# A nanobody against the helical face of a plant phosphatase

How does a binder cover a surface where greasy side chains lie among charged ones? Burying a valine is favorable, but taking water from a glutamate or lysine usually calls for a polar partner in return. That was the problem posed by two helices and their connecting loop on our target, a protein phosphatase from flowering plants.

The target sequence: MFNSNQALHVANIGDSGFIVIRNGAVYDKSSPGSHKFNYPCRIKRGDDPSKFVVVYRIDLDDGDVIVTATDGLFDNLYNREIASVVFKSLQANLKPEEIAAVLAVRAQEVGKSETGWSPFADAVQAAGYVGYTGGKLDDVTVIVSLVQKFSK

The starting nanobody: QVQLQESGGGLVQAGGSLRLSCAASGTISISDLMGWYRQAPGKERELVAGIFNELLYLYADSVKGRFTISRDNAKNTVYLQMNSLKPEDTAVYYCAVIEIFALADSEDSTYWGQGTQVTVSS

Modelled complex:
């Protein structure tokens, strides 16, 4: 039996991540993994998968938006950009799947670009490659979920 | 900043076609979402079709295969070709430009036209 204040429970392995957006701002997020410069998390046959799982518990409110995505999004768009796009998209009455599509196309554009700012370029510069610009071309998968509480 | 003028609405029989036009004045960024919305009486305004970055084309499920959005950058104009029209397509149609990736934290990121009535008779 569940009440209207249910929390989101997340089990995360690998390069996927999420952010929770509340009132147009980032409320919570997964721990950084995609900003580690090309550091893969490998799970091999025989490994105990539970040892690689990162677990989160997040209290959700009505109207919260969860953006779940692969590194193709988070390497190319800053979390504040994603939050702003989600907020503006909801004001414009875009559906979650339409918001996801807009985010994916933009992330792909940034990923193809050799110029401009991106989270990936920030990470590369922090690793000592001063002046690096542009994004990281990668497959992009984005899921946008709108939290709604049921009412009678 | 941006002003939008719709044209092409009117009365049409079911099964017919109309082409809506939206002429924009002012500067429109490639990062803007341009679209057509509609609002029937008593209903919320809904996105009918949108174009983002000339790469992404969005359509409401109810209009897929019947409506086509296109953009003529030279004329700064967006079109909505509406084929196989149904009575349930009856609504006021609005052109919109949404500054979805604008750098400024402005209060208003959406510009609307005045709307054009489309009425589909059975």
């Amino acid at each position: 039996m569940f009440n209207s204040n249910q929390a989101l429970h997340v089990a995360n392995i690998g390069d996927s991540g999420f952010i929770v957006i509340r009132n147009g701002a980032v409320y919570d997020k997964s721990s950084p993994g995609s900003h580690k410069f090309n550091y893969p998390c490998r799970i091999k046959r025989g490994d105990d998968p539970s040892k690689f799982v990162v677990v989160y518990r997040i209290d959700l409110d009505d109207g919260d938006v969860i953006v779940t995505a692969t590194d193709g999004l988070f390497d190319n768009l800053y979390n504040r950009e994603i939050a702003s796009v989600v907020f503006k998209s909801l004001q414009a009455n875009l559906k979650p799947e339409e918001i996801a599509a807009v985010l994916a196309v933009r992330a792909q554009e940034v990923g193809k670009s050799e110029t401009g700012w991106s989270p990936f370029a920030d990470a590369v510069q922090a690793a000592g490659y001063v002046g690096y610009t542009g994004g990281k071309l990668d497959d992009v998968t984005v899921i946008v979920s709108l939290v709604q509480k049921f009412s009678k | 900043q941006v002003q939008l003028q719709e044209s092409g609405g009117g009365l049409v029989q079911a099964g017919g076609s109309l082409r809506l036009s939206c002429a924009a004045s002012g500067t429109i960024s490639i990062s803007d979402l341009m679209g057509w919305y509609r609002q029937a009486p008593g209903k919320e305004r809904e996105l009918v079709a949108g174009i983002f970055n000339e790469l992404l084309y969005l359509y409401a499920d109810s209009v897929k295969g019947r409506f086509t959005i296109s953009r003529d950058n030279a004329k700064n104009t967006v079109y909505l070709q509406m084929n196989s029209l149904k009575p349930e397509d009856t609504a006021v149609y609005y052109c919109a430009v949404i500054e979805i990736f604008a750098l400024a934290d402005s209060e208003d990121s959406t510009y609307w036209g005045q709307g054009t009535q489309v009425t589909v008779s059975s």

Every structure and outcome here was computed, and nothing was measured at the bench. Each step mutated the parent sequence, meaning the best nanobody so far. Residues are numbered sequentially along each chain, not by an antibody scheme.

## The hydrophobic patch and its charged rim

We begin with Leu33Val/Leu56Arg. In CDR1, Leu33 had rested on target Leu94, while Leu56 in CDR2 covered target Ala101, Val102 and Val105. The variant ranked far worse and could not be placed reliably on the target. Shortening one hydrophobic contact while charging another may have been too much.

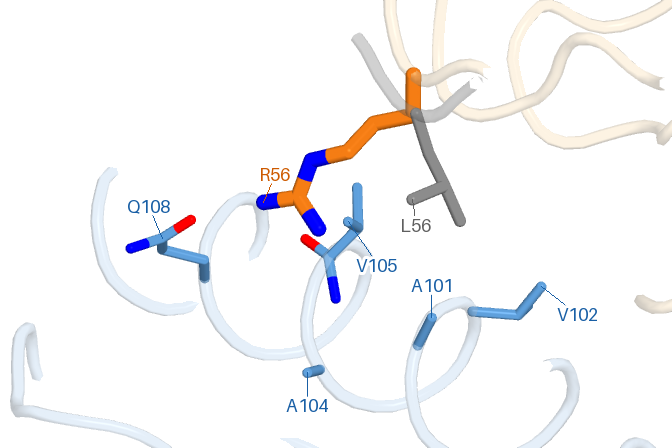
Leu56Arg, overlaid on the parent's pose near target Ala101, Val102 and Val105, with the old side chain gray, the new one orange and target residues blue. The close-ups each come from a single predicted structure, whose polar contacts are dashed; a bond that most other predictions lack is treated as absent in the text.

Next came Leu56Met/Ile98Asp/Ile100Thr/Ser109Arg. Besides Leu56, this changed three CDR3 residues: Ile98 lay against target Ala92, Ile100 against Val85 and Ser89, and Ser109 against Lys88. It too ranked far worse, with no dependable binding geometry. A charge at the formerly hydrophobic position 98 was one plausible cause.

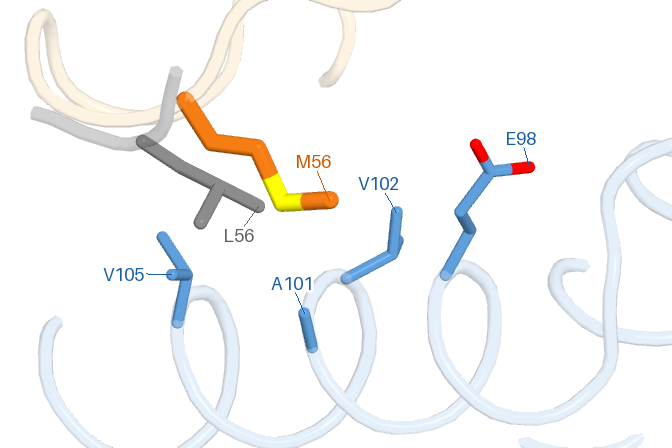
Leu56Met beside target Glu98, Ala101, Val102 and Val105.

Leu56Val/Glu99Tyr/Phe101Tyr/Ala102Gln altered the same leucine, two residues whose backbones hydrogen-bonded to target Lys88, and Phe101, which sat on target Val85, Val102 and Arg106. The result ranked far worse. No trustworthy complex emerged, so contacts could not tell us which mutation mattered.

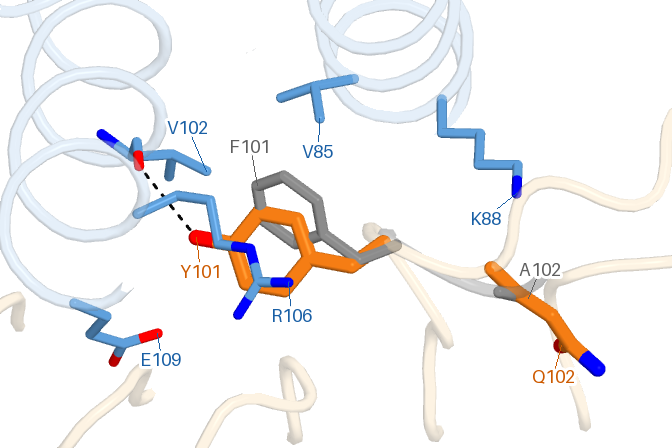
Phe101Tyr/Ala102Gln with target Val85, Lys88, Val102 and Arg106.

In Ile30Arg/Ser31Asp/Asn53Phe/Leu103Thr, Asn53 had hydrogen-bonded to target Glu109, Ser31 had grazed target Arg106, and the other two lacked steady partners. This step ranked better and became the parent sequence. Asp31 formed a salt bridge with target Arg106, Phe53 spread over target Val105, Arg106 and Glu109, and Arg30 just reached that glutamate. Thr103 stayed free. Charge pairing and added burial probably helped, though their shares were not separable.

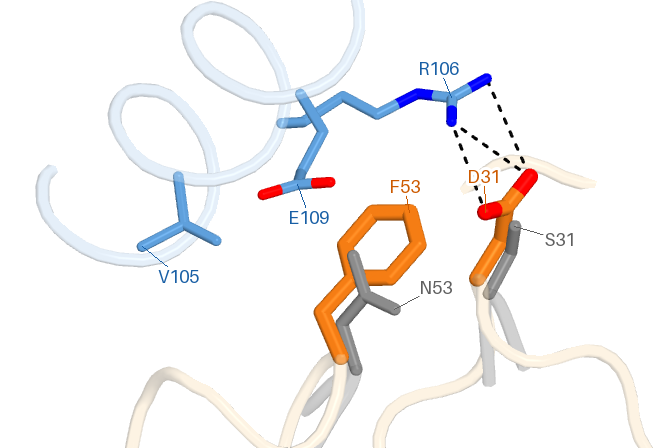
Ser31Asp/Asn53Phe with target Val105, Arg106 and Glu109.

## Between the helices and along CDR2

Glu54Asp/Ile100Leu paired a residue lacking steady contact with the isoleucine, which now touched only target Val85. The pair ranked better, and both mutations were carried forward. Leu100 reached target Lys88, Ser89 and Val102, and the binder's Phe101 picked up target Glu81. Asp54 still had no partner. Leucine branches farther from the backbone, which may have let it span both helices.

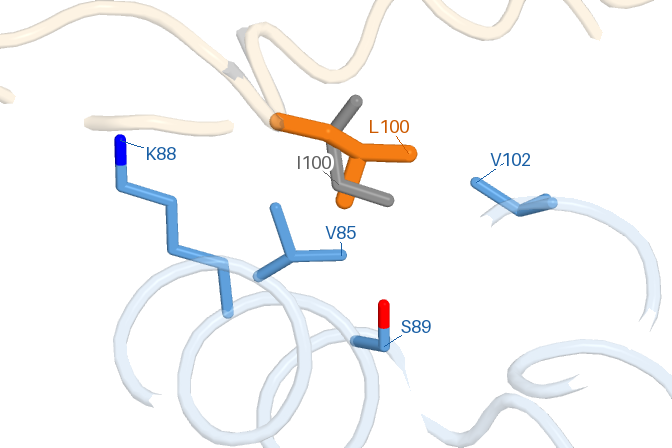
Ile100Leu among target Val85, Lys88, Ser89 and Val102.

Phe52Trp/Leu58Ser/Leu100Tyr replaced that new leucine, together with Phe52, which covered target Val102, Val105 and Arg106, and Leu58, which leaned on target Glu98. It ranked far worse. Trp52 shifted toward target Leu94 and Glu98, Ser58 hydrogen-bonded to that glutamate, and Tyr100 bonded to target Lys88 and Ser89. However, Phe101 lost target Glu81 and Val102, and Ala102 lost its backbone bond to target Lys88. The larger rings may have displaced their neighbors.

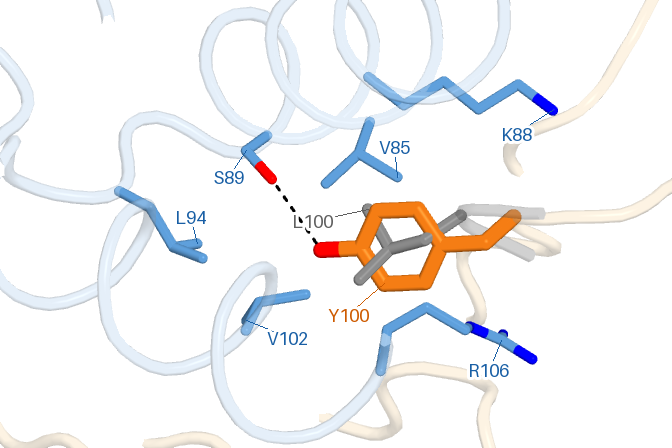
Leu100Tyr with target Val85, Lys88, Ser89 and Val102.

Then came Phe52Met/Leu56Tyr/Ile98Met/Ala102Tyr, changing two residues over target Val102 and Val105, one on Ala92 and one bonded to Lys88. This variant ranked worse. Met98 and Tyr102 preserved their contacts, but Met52 lost target Arg106, and Tyr56 swung toward hydrogen bonds with target Glu109 and Lys112. Although the binder's Leu47 gained target Glu98, its Leu33, Leu58 and Leu100 all lost packing, which the new bonds apparently did not repay.

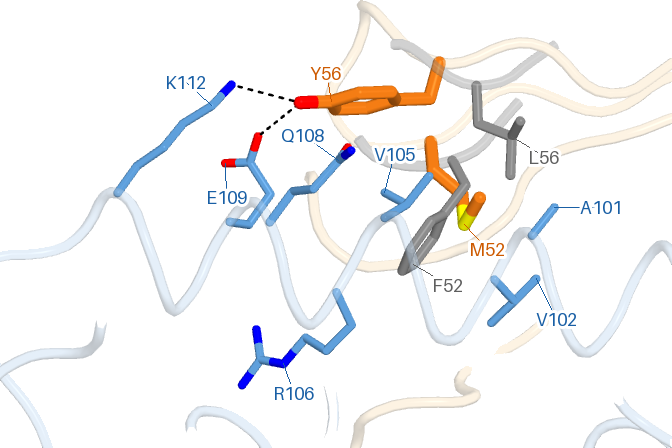
Phe52Met/Leu56Tyr with target Val102, Val105, Glu109 and Lys112.

Consider Arg30Lys/Ala102Pro. In this parent sequence, Arg30 made a salt bridge with target Glu109, and the Ala102 backbone bonded to target Lys88. The step ranked worse. Lys30 found no steady partner, Pro102 only brushed target Ser84 and Lys88, and the binder's Glu99 also lost its backbone bond. Lysine's shorter reach and proline's missing amide hydrogen were both reasonable suspects.

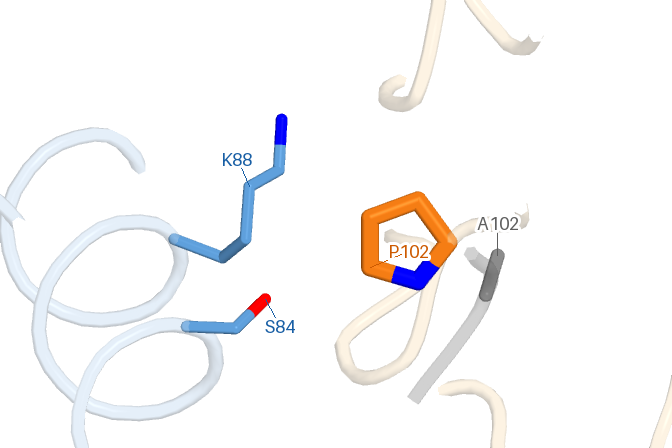
Ala102Pro near target Ser84 and Lys88.

Leu58Ile/Leu100Pro exchanged the leucine on target Glu98 and the one spanning the helices. It ranked far worse. Ile58 kept its contact, whereas Pro100 touched only target Val85, suggesting that the lost span was the greater cost.

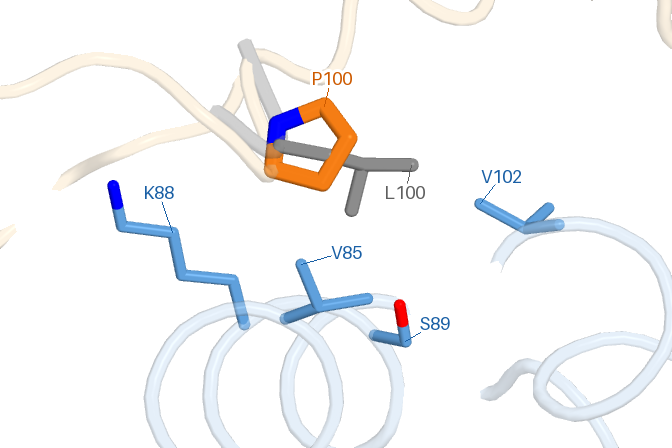
Leu100Pro with target Val85, Lys88, Ser89 and Val102.

With Phe52Lys/Leu100Ala, both original side chains had helped cover target Val102. The design ranked far worse, and its placement was uncertain. Adding a charge on one side while removing bulk on the other probably undermined the hydrophobic center.

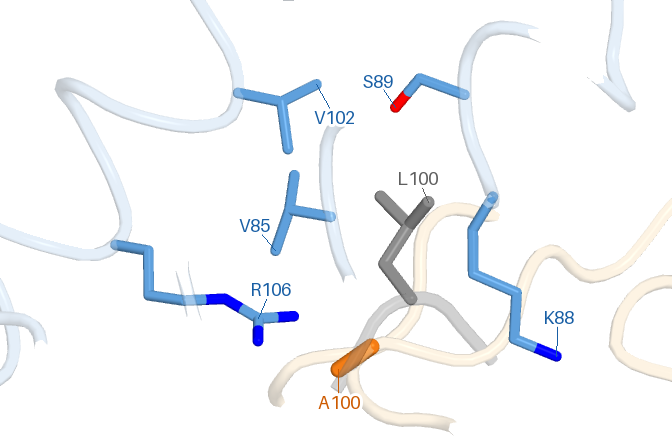
Leu100Ala near target Val85, Lys88, Ser89 and Val102.

Phe52Ile/Leu58His revisited the ring over the target's valines and the leucine on its Glu98. This time the ranking was about the same, so the parent sequence stayed. Ile52 retained only target Val102, while His58 touched target Leu94 and hydrogen-bonded to Glu98. Framework Asp61 gained a salt bridge with target Lys95, but Arg45 lost its backbone bond to target Asn93. Gains and losses seemed to cancel.

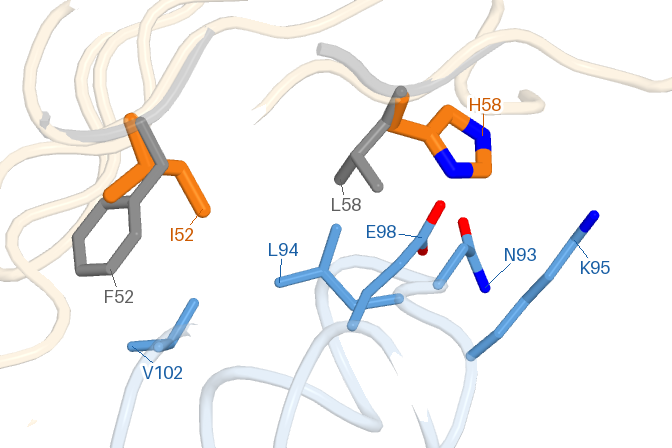
Phe52Ile/Leu58His, with the old binder overlaid on the new pose, near target Leu94, Glu98 and Val102.

Arg30Tyr/Leu55Asn/Leu56Met/Leu100Ile changed two residues touching target Glu109 and two touching target Val102. It ranked far worse. Tyr30 only skimmed the glutamate, Asn55 lost steady contact, Met56 kept only target Val105, and Ile100 no longer reached target Lys88. The likely cause was a general thinning of the interface.

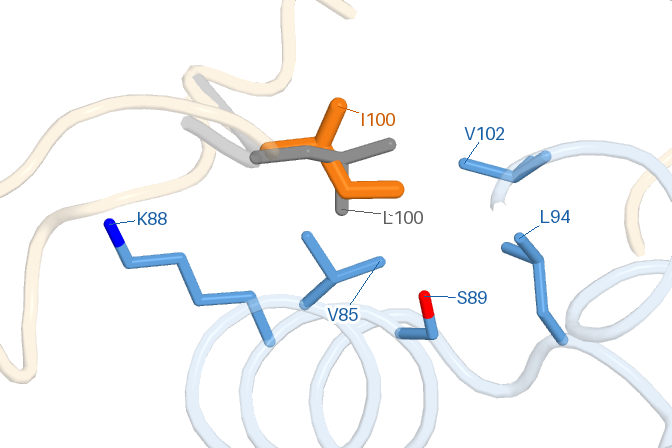
Leu100Ile among target Val85, Lys88, Ser89 and Val102.

In Arg30Trp/Phe52Ser/Leu100Val/Ala102Gln, the old residues had supplied the salt bridge to target Glu109, cover for its Val102 and a backbone bond to its Lys88. The outcome was a far worse ranking, without a credible docked structure. Smaller side chains at 52 and 100 may have left the center underfilled.

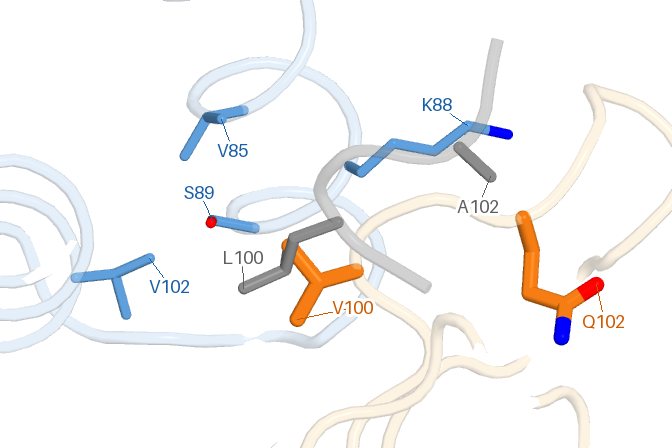
Leu100Val/Ala102Gln with target Val85, Lys88, Ser89 and Val102.

## The CDR2 tip and the flanks of CDR3

Asp54Glu/Leu55Val/Thr103Leu restored two starting residues at positions without steady contacts and shortened the leucine lying on target Glu109. It ranked about level with the parent sequence and was not kept. Val55 lightly touched target Val105 and the other two remained unengaged, suggesting that these positions were tolerant.

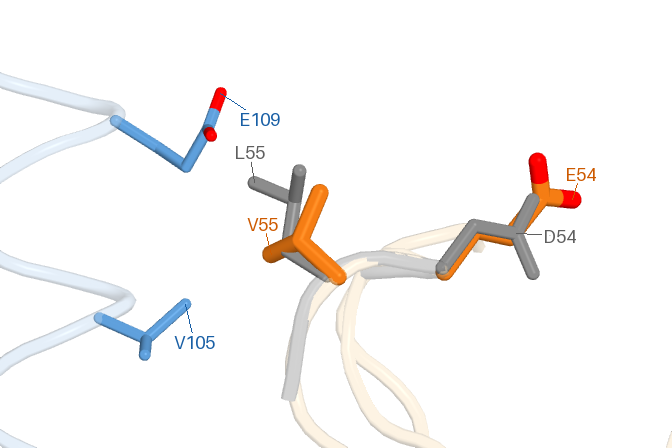
Asp54Glu/Leu55Val near target Val105 and Glu109.

Phe52Leu/Leu55Val/Thr110Gln combined that same shortening with changes to the ring on target Val102, Val105 and Arg106, and to a threonine grazing target Ala92. It ranked better and took over as the parent sequence. Leu52 held both valines, Val55 again brushed target Val105, and Gln110 hydrogen-bonded to the backbone of target Gln91. The binder's Asp31 salt bridge and Glu99 backbone bond disappeared, as did Phe101's contact with target Glu81. Since Val55 had appeared in a neutral step, Leu52 or Gln110 seemed the likelier source of the gain.

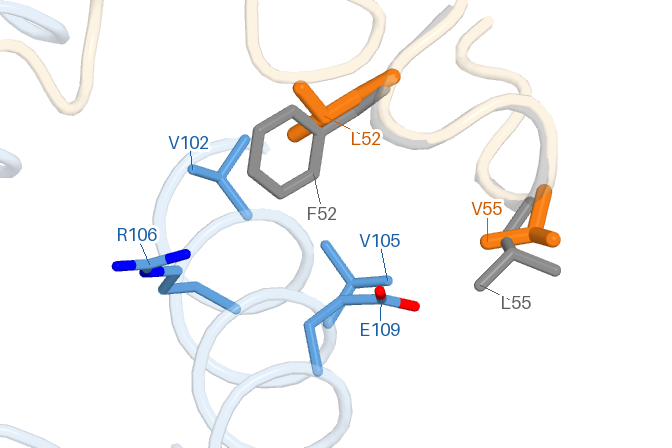
Phe52Leu/Leu55Val with target Val102, Val105, Arg106 and Glu109.

Leu56Lys/Glu99Asp/Ser109Asp replaced the leucine over target Ala101, Val102 and Val105, plus two residues in marginal contact with target Lys88. The ranking hardly moved, and the parent sequence stood. Lys56 kept only target Val105, Asp99 had no steady partner, and Asp109 formed a salt bridge with target Lys88 as CDR3 rearranged its backbone bonds. That bridge may have offset the lost packing.

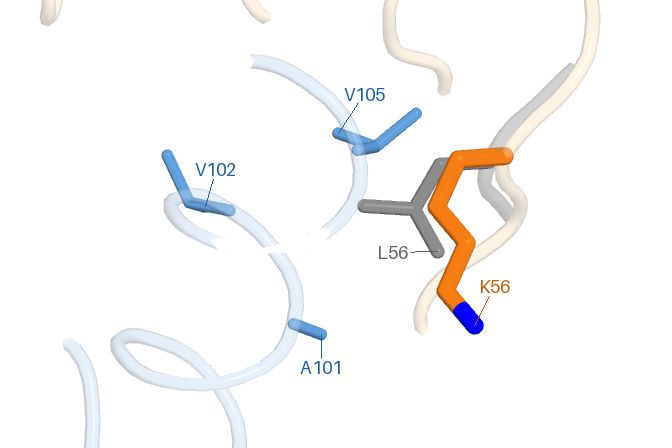
Leu56Lys beside target Ala101, Val102 and Val105.

## The whole interface

The best design came from the Phe52Leu/Leu55Val/Thr110Gln step and also carried Ile30Arg/Ser31Asp/Asn53Phe/Leu103Thr and Glu54Asp/Ile100Leu. It ranked far better than the start, with a confidently predicted interface.

Its sequence: QVQLQESGGGLVQAGGSLRLSCAASGTISRDDLMGWYRQAPGKERELVAGILFDVLYLYADSVKGRFTISRDNAKNTVYLQMNSLKPEDTAVYYCAVIELFATADSEDSQYWGQGTQVTVSS

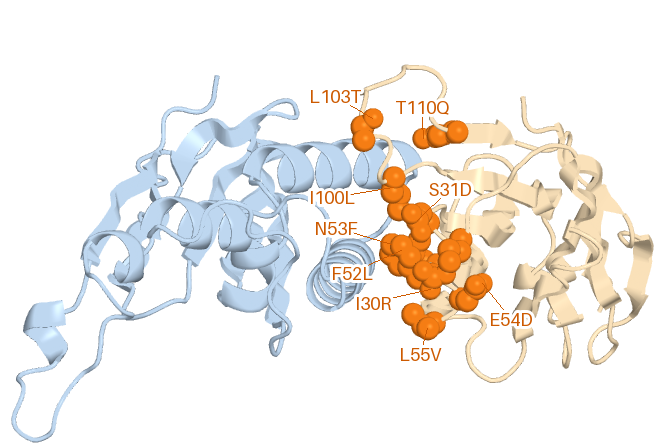
The final complex, with the target pale blue, the binder pale orange and side chains that differ from the start as orange spheres.

So what did the predictions favor? At the center, they favored hydrophobic side chains of fitting shape: Leu100 spanning the helices, Phe101 on target Val85, Val102 and Arg106, and Leu52, Phe53 and Leu56 around target Val105. On the binder's other flank, Leu33, Tyr37, Arg45, Leu47 and Ile98 held the target from Ala92 to Leu94, with Leu58 on target Glu98.

At the rim, they favored matched polar partners: Arg30 for target Glu109, Gln110 for the backbone of target Gln91, and a backbone at binder position 102 free to bond with target Lys88. Binder positions 54, 55 and 103 appeared more forgiving, and even 56 accepted lysine alongside other changes.

Because mutations always came in groups, the warnings remain inferences. The predictions argued against replacing Leu100, putting proline at 100 or 102, and making position 52 very bulky, small and polar, or charged. Above all, they argued against giving up central packing merely to add hydrogen bonds.